A binder for this site on a PqqD family protein from Nocardiopsis has to satisfy several kinds of chemistry at once. The target's β-strands present hydrophobic side chains that need covering and backbone groups that need hydrogen-bond partners, while the neighboring turn and helices carry charges that are costly to bury unpaired.

Target sequence: MSGSDPQLRRHHAVYTAADRDGAVLLHSTQNRLYGLNPSAAVLWERLSGGEDPDSVVSALSGLWGVNEERLRADVRGLTDTLVRLGLAVPEGGSR

Starting design, an 85-residue minibinder: NNEEKKSKEELEEEIEILKLIIKMLKKKMEKGELEYIPPPFDAGAEEEEEEERGMSKEEKNKRFEKQLKKLEKRLKRAERMLKEQ

All structures and outcomes here are computed, with each effect on binding judged from a modelled interface and none measured.

At the start, the binder's first helix lays Ile17, Leu20, Ile21, Met24 and Leu25 across a patch that includes target Tyr15, Val24, Leu26 and Leu33. In the following binder loop, Glu35 and Ile37 form backbone hydrogen bonds with target Gly35. The binder's third helix reaches the target's turn around Asp21. Each design is made from the best so far, called the baseline, and compared with it.

Q67H changes a glutamine in the binder's third helix that rests against target Val24. Predicted binding is stronger, and His67 enters the baseline. The histidine keeps the Val24 contact and extends it to target Gly22 and Ala23, while binder Phe64 gains contact with target Leu33. A flat ring probably suits this spot because the small glycine and alanine let it lie close to the target's backbone.

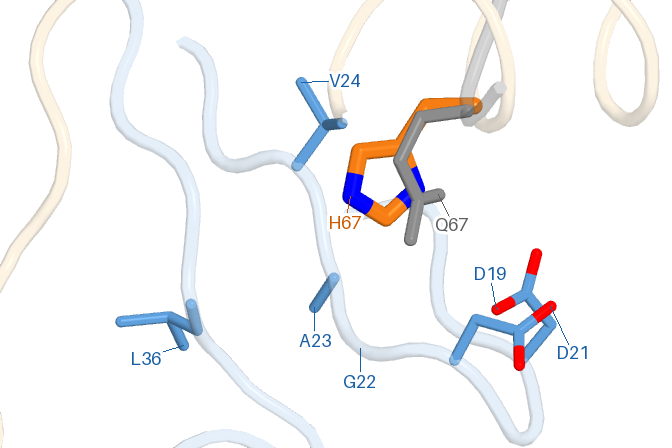
Q67H beside target Gly22, Ala23 and Val24, with the old side chain in gray, the new one in orange and target residues in blue. These views use one predicted model apiece and draw its polar contacts as dashes; the text counts only contacts that most of the models share.

I17F+K28R+F64L+R74Q alters both the first and third helices. Binder Ile17 touches target Tyr15, Lys28 hydrogen-bonds to the backbone of target Asn31, Phe64 covers target Val24, Leu33, Tyr34 and Gly35, and Arg74 grazes target Ala17 and Ala18. Predicted binding is far weaker. No reliable pose emerges, so there are no new contacts to read. Shrinking the broad Phe64 ring is a plausible cause, but any of the substitutions could contribute.

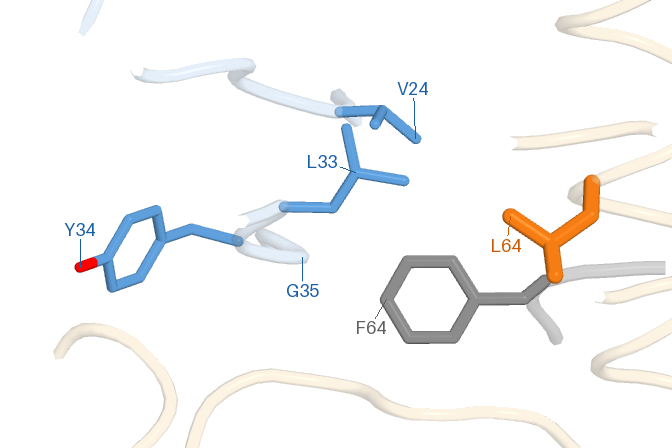
F64L with target Val24, Leu33, Tyr34 and Gly35.

D42G removes a side chain from the binder loop, where Asp42 has no lasting contact with the target. The substitution is predicted to impair binding. Gly42 only brushes target Asp74, and binder Phe64 loses its contact with target Leu33. Glycine may loosen the loop in this sequence context, though the contacts offer little explanation.

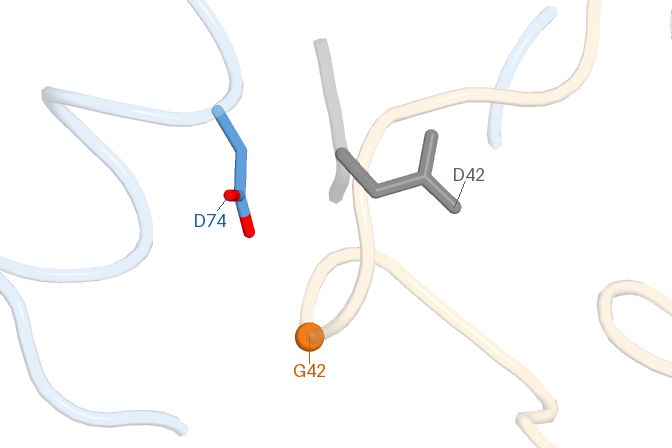
D42G near target Asp74, with the old binder superimposed on the new pose.

In E35K+F41A+F64I, binder Glu35 starts with a salt bridge to target Arg32, packing against Tyr34 and a backbone bond to Gly35. Binder Phe41 lightly touches target Arg70 and Asp74, and Phe64 covers the strands around target Val24 and Leu33. Together the substitutions are predicted to destabilize the complex severely. Lys35 retains only the backbone bond, Ala41 makes a backbone hydrogen bond to target Asp74, and Ile64 has no steady contact. Binder Leu20 and Ile21 also leave target Tyr15, and small gains elsewhere do not compensate. Reversing a paired charge and removing aromatic cover are both likely costs, which this design cannot separate.

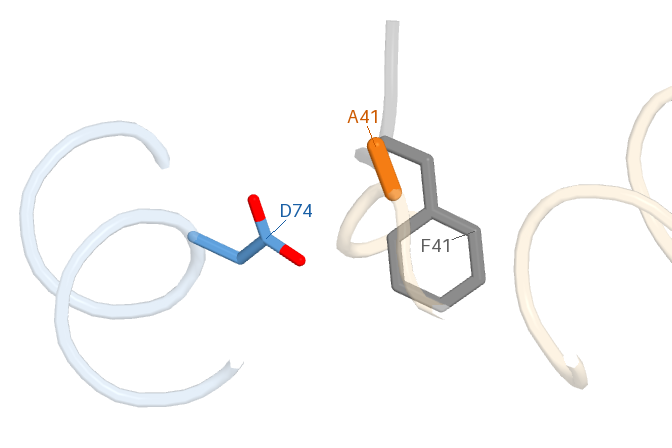
F41A near target Asp74, with the old binder superimposed on the new pose.

M24R+E35T+Y36R+K70Y replaces binder Met24, which lies on target Leu26 and Leu33, and Glu35, the partner of target Arg32. It also replaces binder Tyr36, which lies over target Gly35 and Leu36, and Lys70, which pairs with target Asp21. Predicted binding is sharply reduced, and the model finds no convincing placement for the binder. Putting arginine against leucines while removing salt-bridge partners looks unfavorable, but no single substitution can be blamed.

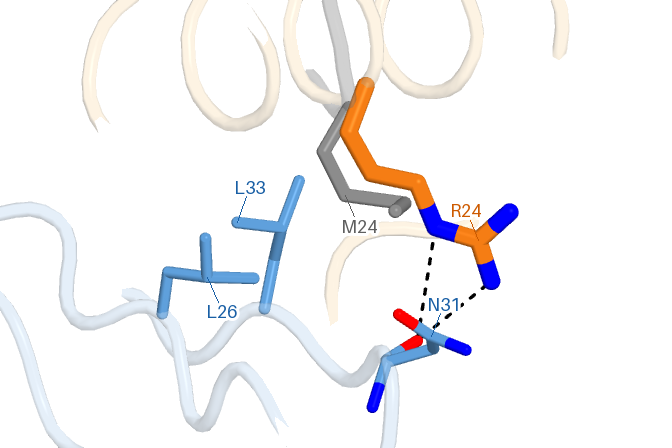
M24R with target Leu26, Asn31 and Leu33.

P39Q+K70A changes binder Pro39, which just reaches target Asn37, and Lys70, with its salt bridge to target Asp21. The pair is predicted to improve binding and joins the baseline. Gln39 hydrogen-bonds to target Asn37, and Ala70 sits against target Asp19. Binder His67 gains a hydrogen bond to Asp19 and Asp42 now touches target Asn37, although Pro40 leaves target Leu78. The new polar contacts may outweigh the lost salt bridge, since exposed ion pairs often contribute little in water.

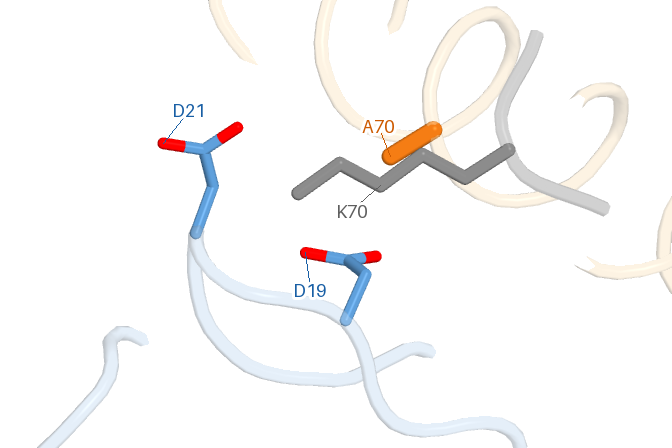
K70A with target Asp19 and Asp21.

F41I+D42G+A70N revisits the loop and the third helix. In the current baseline, binder Phe41 makes backbone hydrogen bonds to target Asn37 and Ser39 and packs against Ser39, Trp64 and Leu71. Binder Asp42 touches target Asn37, and Ala70 touches target Asp19. This combination is predicted to boost binding, and all three substitutions are carried forward. Ile41 rests on target Asp74, Gly42 skims target Val66 and Asp74, and Asn70 hydrogen-bonds to target Asp19 and Asp21. A short amide donating to carboxylates is an attractive explanation, though it is not tested alone. D42G was unfavorable by itself earlier, so either its effect depends on context or its companions outweigh it.

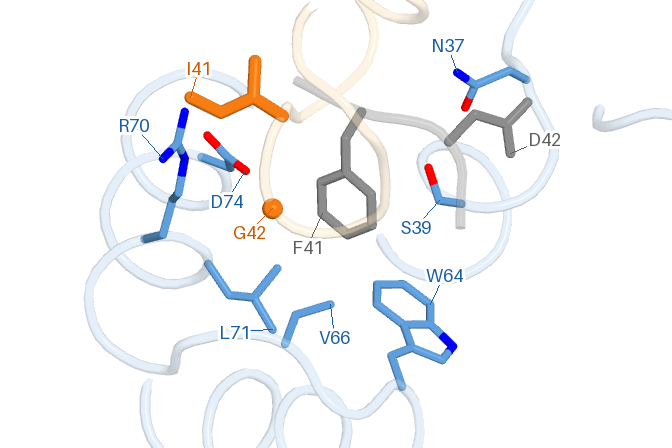
F41I and D42G among target Asn37, Ser39, Trp64, Val66, Arg70, Leu71 and Asp74.

E46P puts proline into the binder's second helix, replacing a glutamate with no steady target contact. Predicted binding is essentially unchanged, and the baseline stays. Pro46 likewise makes no lasting contact, and binder Ile41 slips off target Asp74. Proline often disrupts helices, but this position near the helix's beginning may accommodate it.

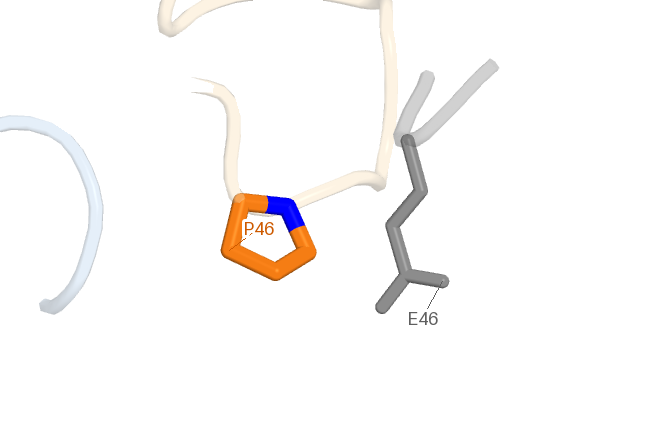
E46P with the old binder superimposed on the new pose and no target residue near enough to draw.

Q39Y enlarges binder Gln39, which by now only grazes target Asn37. The design leaves predicted binding about where it was and is not kept. Tyr39 reaches target Gly77 and Leu78, but the added contact may only offset the cost of holding a large side chain in place.

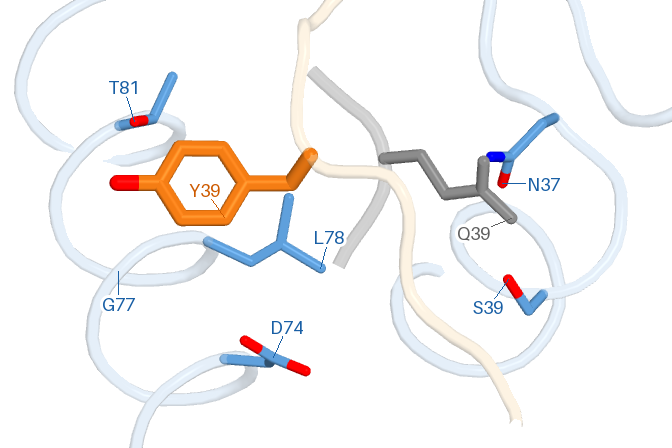
Q39Y with target Asn37, Gly77 and Leu78.

L20W replaces a first-helix leucine that lies against target Tyr15 and Leu26. Predicted binding holds about level, so Leu20 remains. Trp20 keeps those contacts and adds target Ser28, while binder Ile21 loses target Thr16 and Ile41 loses target Asp74. There appears to be room for bulk here, but no net reward.

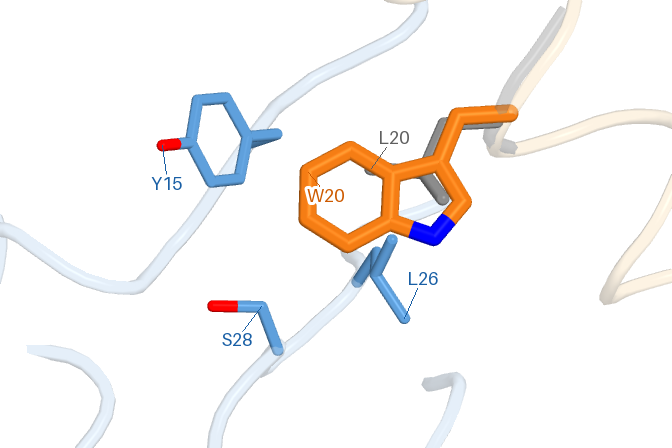
L20W with target Tyr15, Leu26 and Ser28.

M24A+G42D+A43P+H67R touches several parts of the interface. Binder Met24 covers target Leu26, Asn31 and Leu33, Gly42 lies lightly by target Val66 and Asp74, and Ala43 meets target Trp64. Binder His67 hydrogen-bonds to target Asp19 and lies along Asp21 through Val24. The set is predicted to diminish binding greatly. Ala24 reaches only target Leu26, while Asp42 and Pro43 make glancing contacts. Arg67 finds the backbone of target Asp21, Ala23 and Leu36, but neither it nor binder Asn70 hydrogen-bonds to target Asp19. Thinner hydrophobic cover and a disturbed fit at the turn probably both matter.

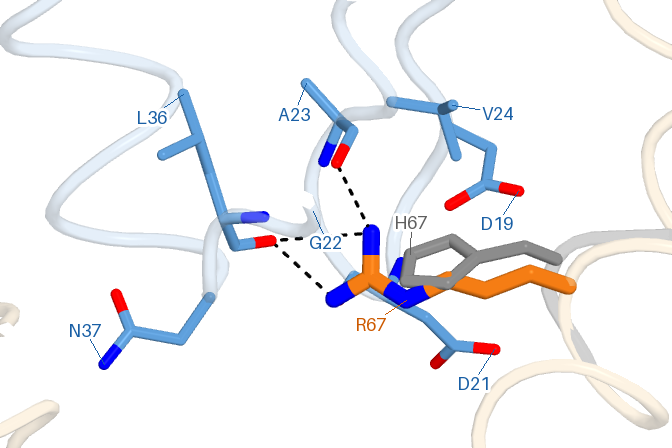
H67R with target Asp19, Asp21, Gly22, Ala23, Val24 and Leu36.

R63K exchanges one positive residue for another in the third helix, where binder Arg63 just brushes target Asn37. There is no appreciable change in predicted binding, and the baseline stands. Lys63 has no steady contact, suggesting that the arginine contributes little.

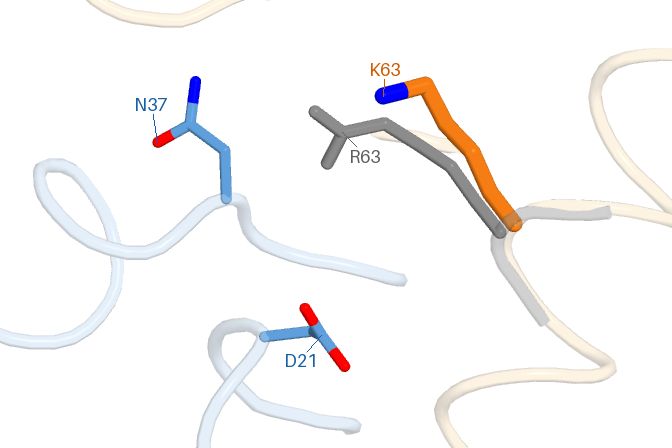
R63K near target Asp21 and Asn37.

I17T+Y36W+R63K repeats that exchange while replacing binder Ile17, which touches target Tyr15, and Tyr36, which lies along target Gly35, Leu36 and Asn37. Predicted binding is weaker. Thr17 and Trp36 keep their predecessors' partners, and Lys63 again has none. However, binder Asn70 loses its hydrogen bond to target Asp19, and binder Leu71 leaves target Val24. Since R63K alone is neutral, suspicion falls on the more polar threonine or the bulkier tryptophan, though the local contacts do not distinguish them.

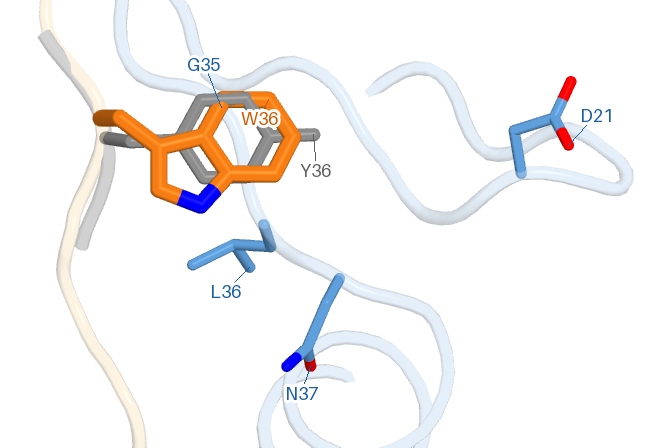
Y36W with target Gly35, Leu36 and Asn37.

Q39N shortens binder Gln39, the amide loosely touching target Asn37. Predicted binding is much the same, and glutamine is retained. Asn39 hydrogen-bonds to target Asn37 and Ser39 and touches Ala40. These bonds may simply replace bonds to water. With glutamine, tyrosine and asparagine performing alike, this position seems permissive in the present pose.

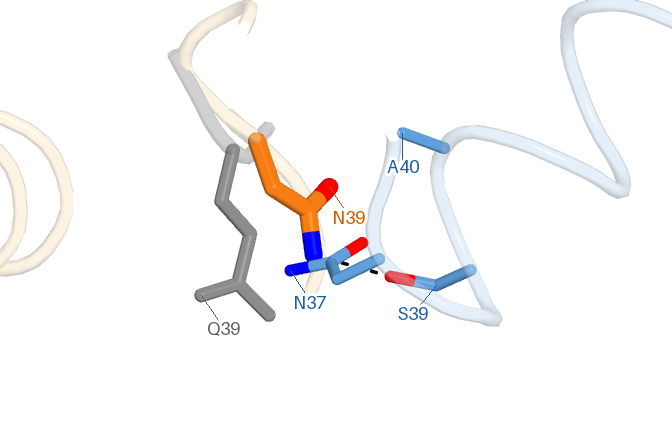
Q39N with target Asn37, Ser39 and Ala40.

Y36H+E52R+K66R changes binder Tyr36, lying along target Gly35 to Asn37, together with Glu52, which has no steady contact, and Lys66, which touches target Asp21. The result is a large reduction in predicted binding. His36 and Arg52 make no lasting contact, and Arg66 only grazes target Asp21. Binder Leu20 and Ile21 lose target Tyr15, and Ile21 also loses Thr16. Giving up the tyrosine's packing with nothing in its place may be responsible, although the other substitutions could share the blame.

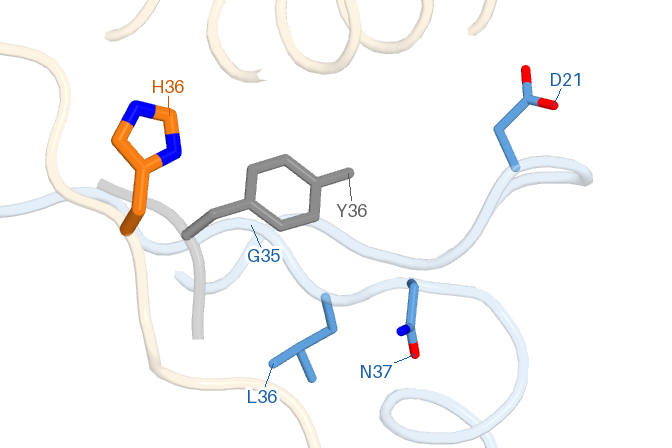
Y36H with target Gly35, Leu36 and Asn37.

I41K introduces a positive charge where binder Ile41 rests against target Asp74. It is predicted neither to stabilize nor to destabilize the complex appreciably, and is not adopted. Lys41 merely brushes target Arg70 and Asp74 and forms no salt bridge. The nearby arginine may cancel the aspartate's attraction.

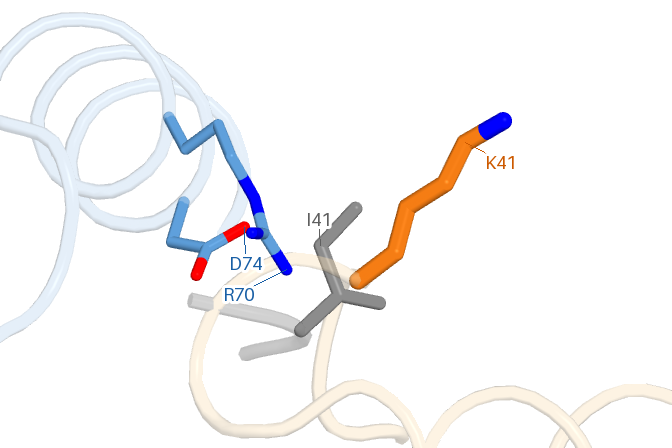
I41K near target Arg70 and Asp74.

Y36K+P38Q+Q39Y+P40I rewrites the middle of the loop. Binder Tyr36 lies along target Gly35 to Asn37, Pro38 has no steady contact, Gln39 grazes target Asn37, and Pro40 grazes target Asp74. Predicted binding is improved, and this design becomes the baseline. The pose shifts, and Lys36 makes no lasting contact, while Tyr39 takes over the old tyrosine's partners. Gln38 packs against target Tyr34 and Leu85 and pairs its backbone with Gly35. Ile40 packs against target Tyr34 and Leu36 and pairs its backbone with Gly35 and Asn37. Binder Gly42 and Ala43 add backbone bonds to target Asn37 and Ser39, respectively, although Leu20 and Ile21 leave target Tyr15 and Ile21 leaves Thr16.

In effect, the loop slides three residues along the target strand. Proline has no backbone NH, so replacing both prolines plausibly allows this new pairing. Q39Y alone was neutral, and the gain belongs to the combination.

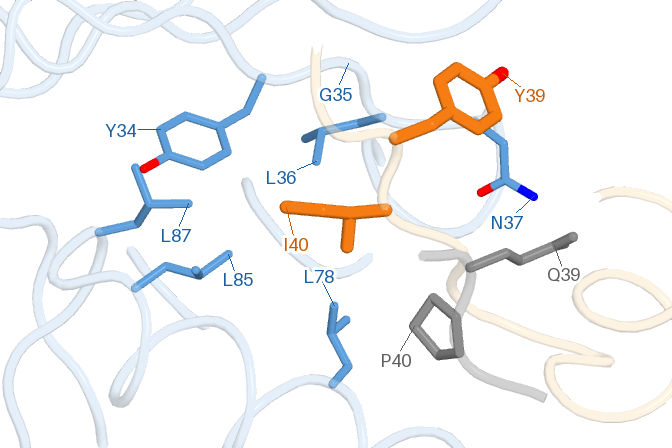
P40I and Q39Y with target Tyr34, Gly35, Leu36, Asn37, Leu78 and Leu85, with the old binder superimposed on the new pose.

That design is the best overall, with a confidently modelled interface and predicted binding far stronger than at the start. It carries Y36K+P38Q+P39Y+P40I+F41I+D42G+Q67H+K70N.

Final sequence: NNEEKKSKEELEEEIEILKLIIKMLKKKMEKGELEKIQYIIGAGAEEEEEEERGMSKEEKNKRFEKHLKNLEKRLKRAERMLKEQ

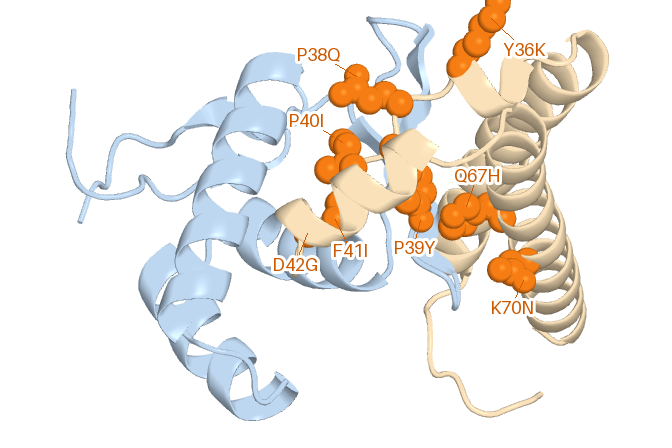
The final complex, with the target in pale blue, the binder in pale orange and side chains that differ from the start as orange spheres.

For this target, the predictions favor hydrophobic cover over Tyr15, Val24, Leu26 and Leu33, supplied by binder Ile17, Leu20, Ile21, Met24 and Leu25, with aromatic Phe64 over target Gly35. Along target Tyr34 to Asn37, they favor an extended segment with backbone NH groups available: binder Gln38 and Ile40 pair with the strand, the isoleucine adds hydrophobic packing, and Tyr39 supplies a ring. At target Asp19 and Asp21, they favor compact hydrogen-bond donors, binder His67 and Asn70, with Lys66 providing a salt bridge to Asp21.

The predictions argue against shrinking or charging binder position 24, replacing Phe64 with an aliphatic residue, putting arginine at 67, or removing the loop's tyrosine without a replacement. These warnings are tentative because each comes from combined substitutions. Extra bulk at binder position 20, a positive charge at 41 and the substitutions tried at 46 and 63 bring no predicted gain.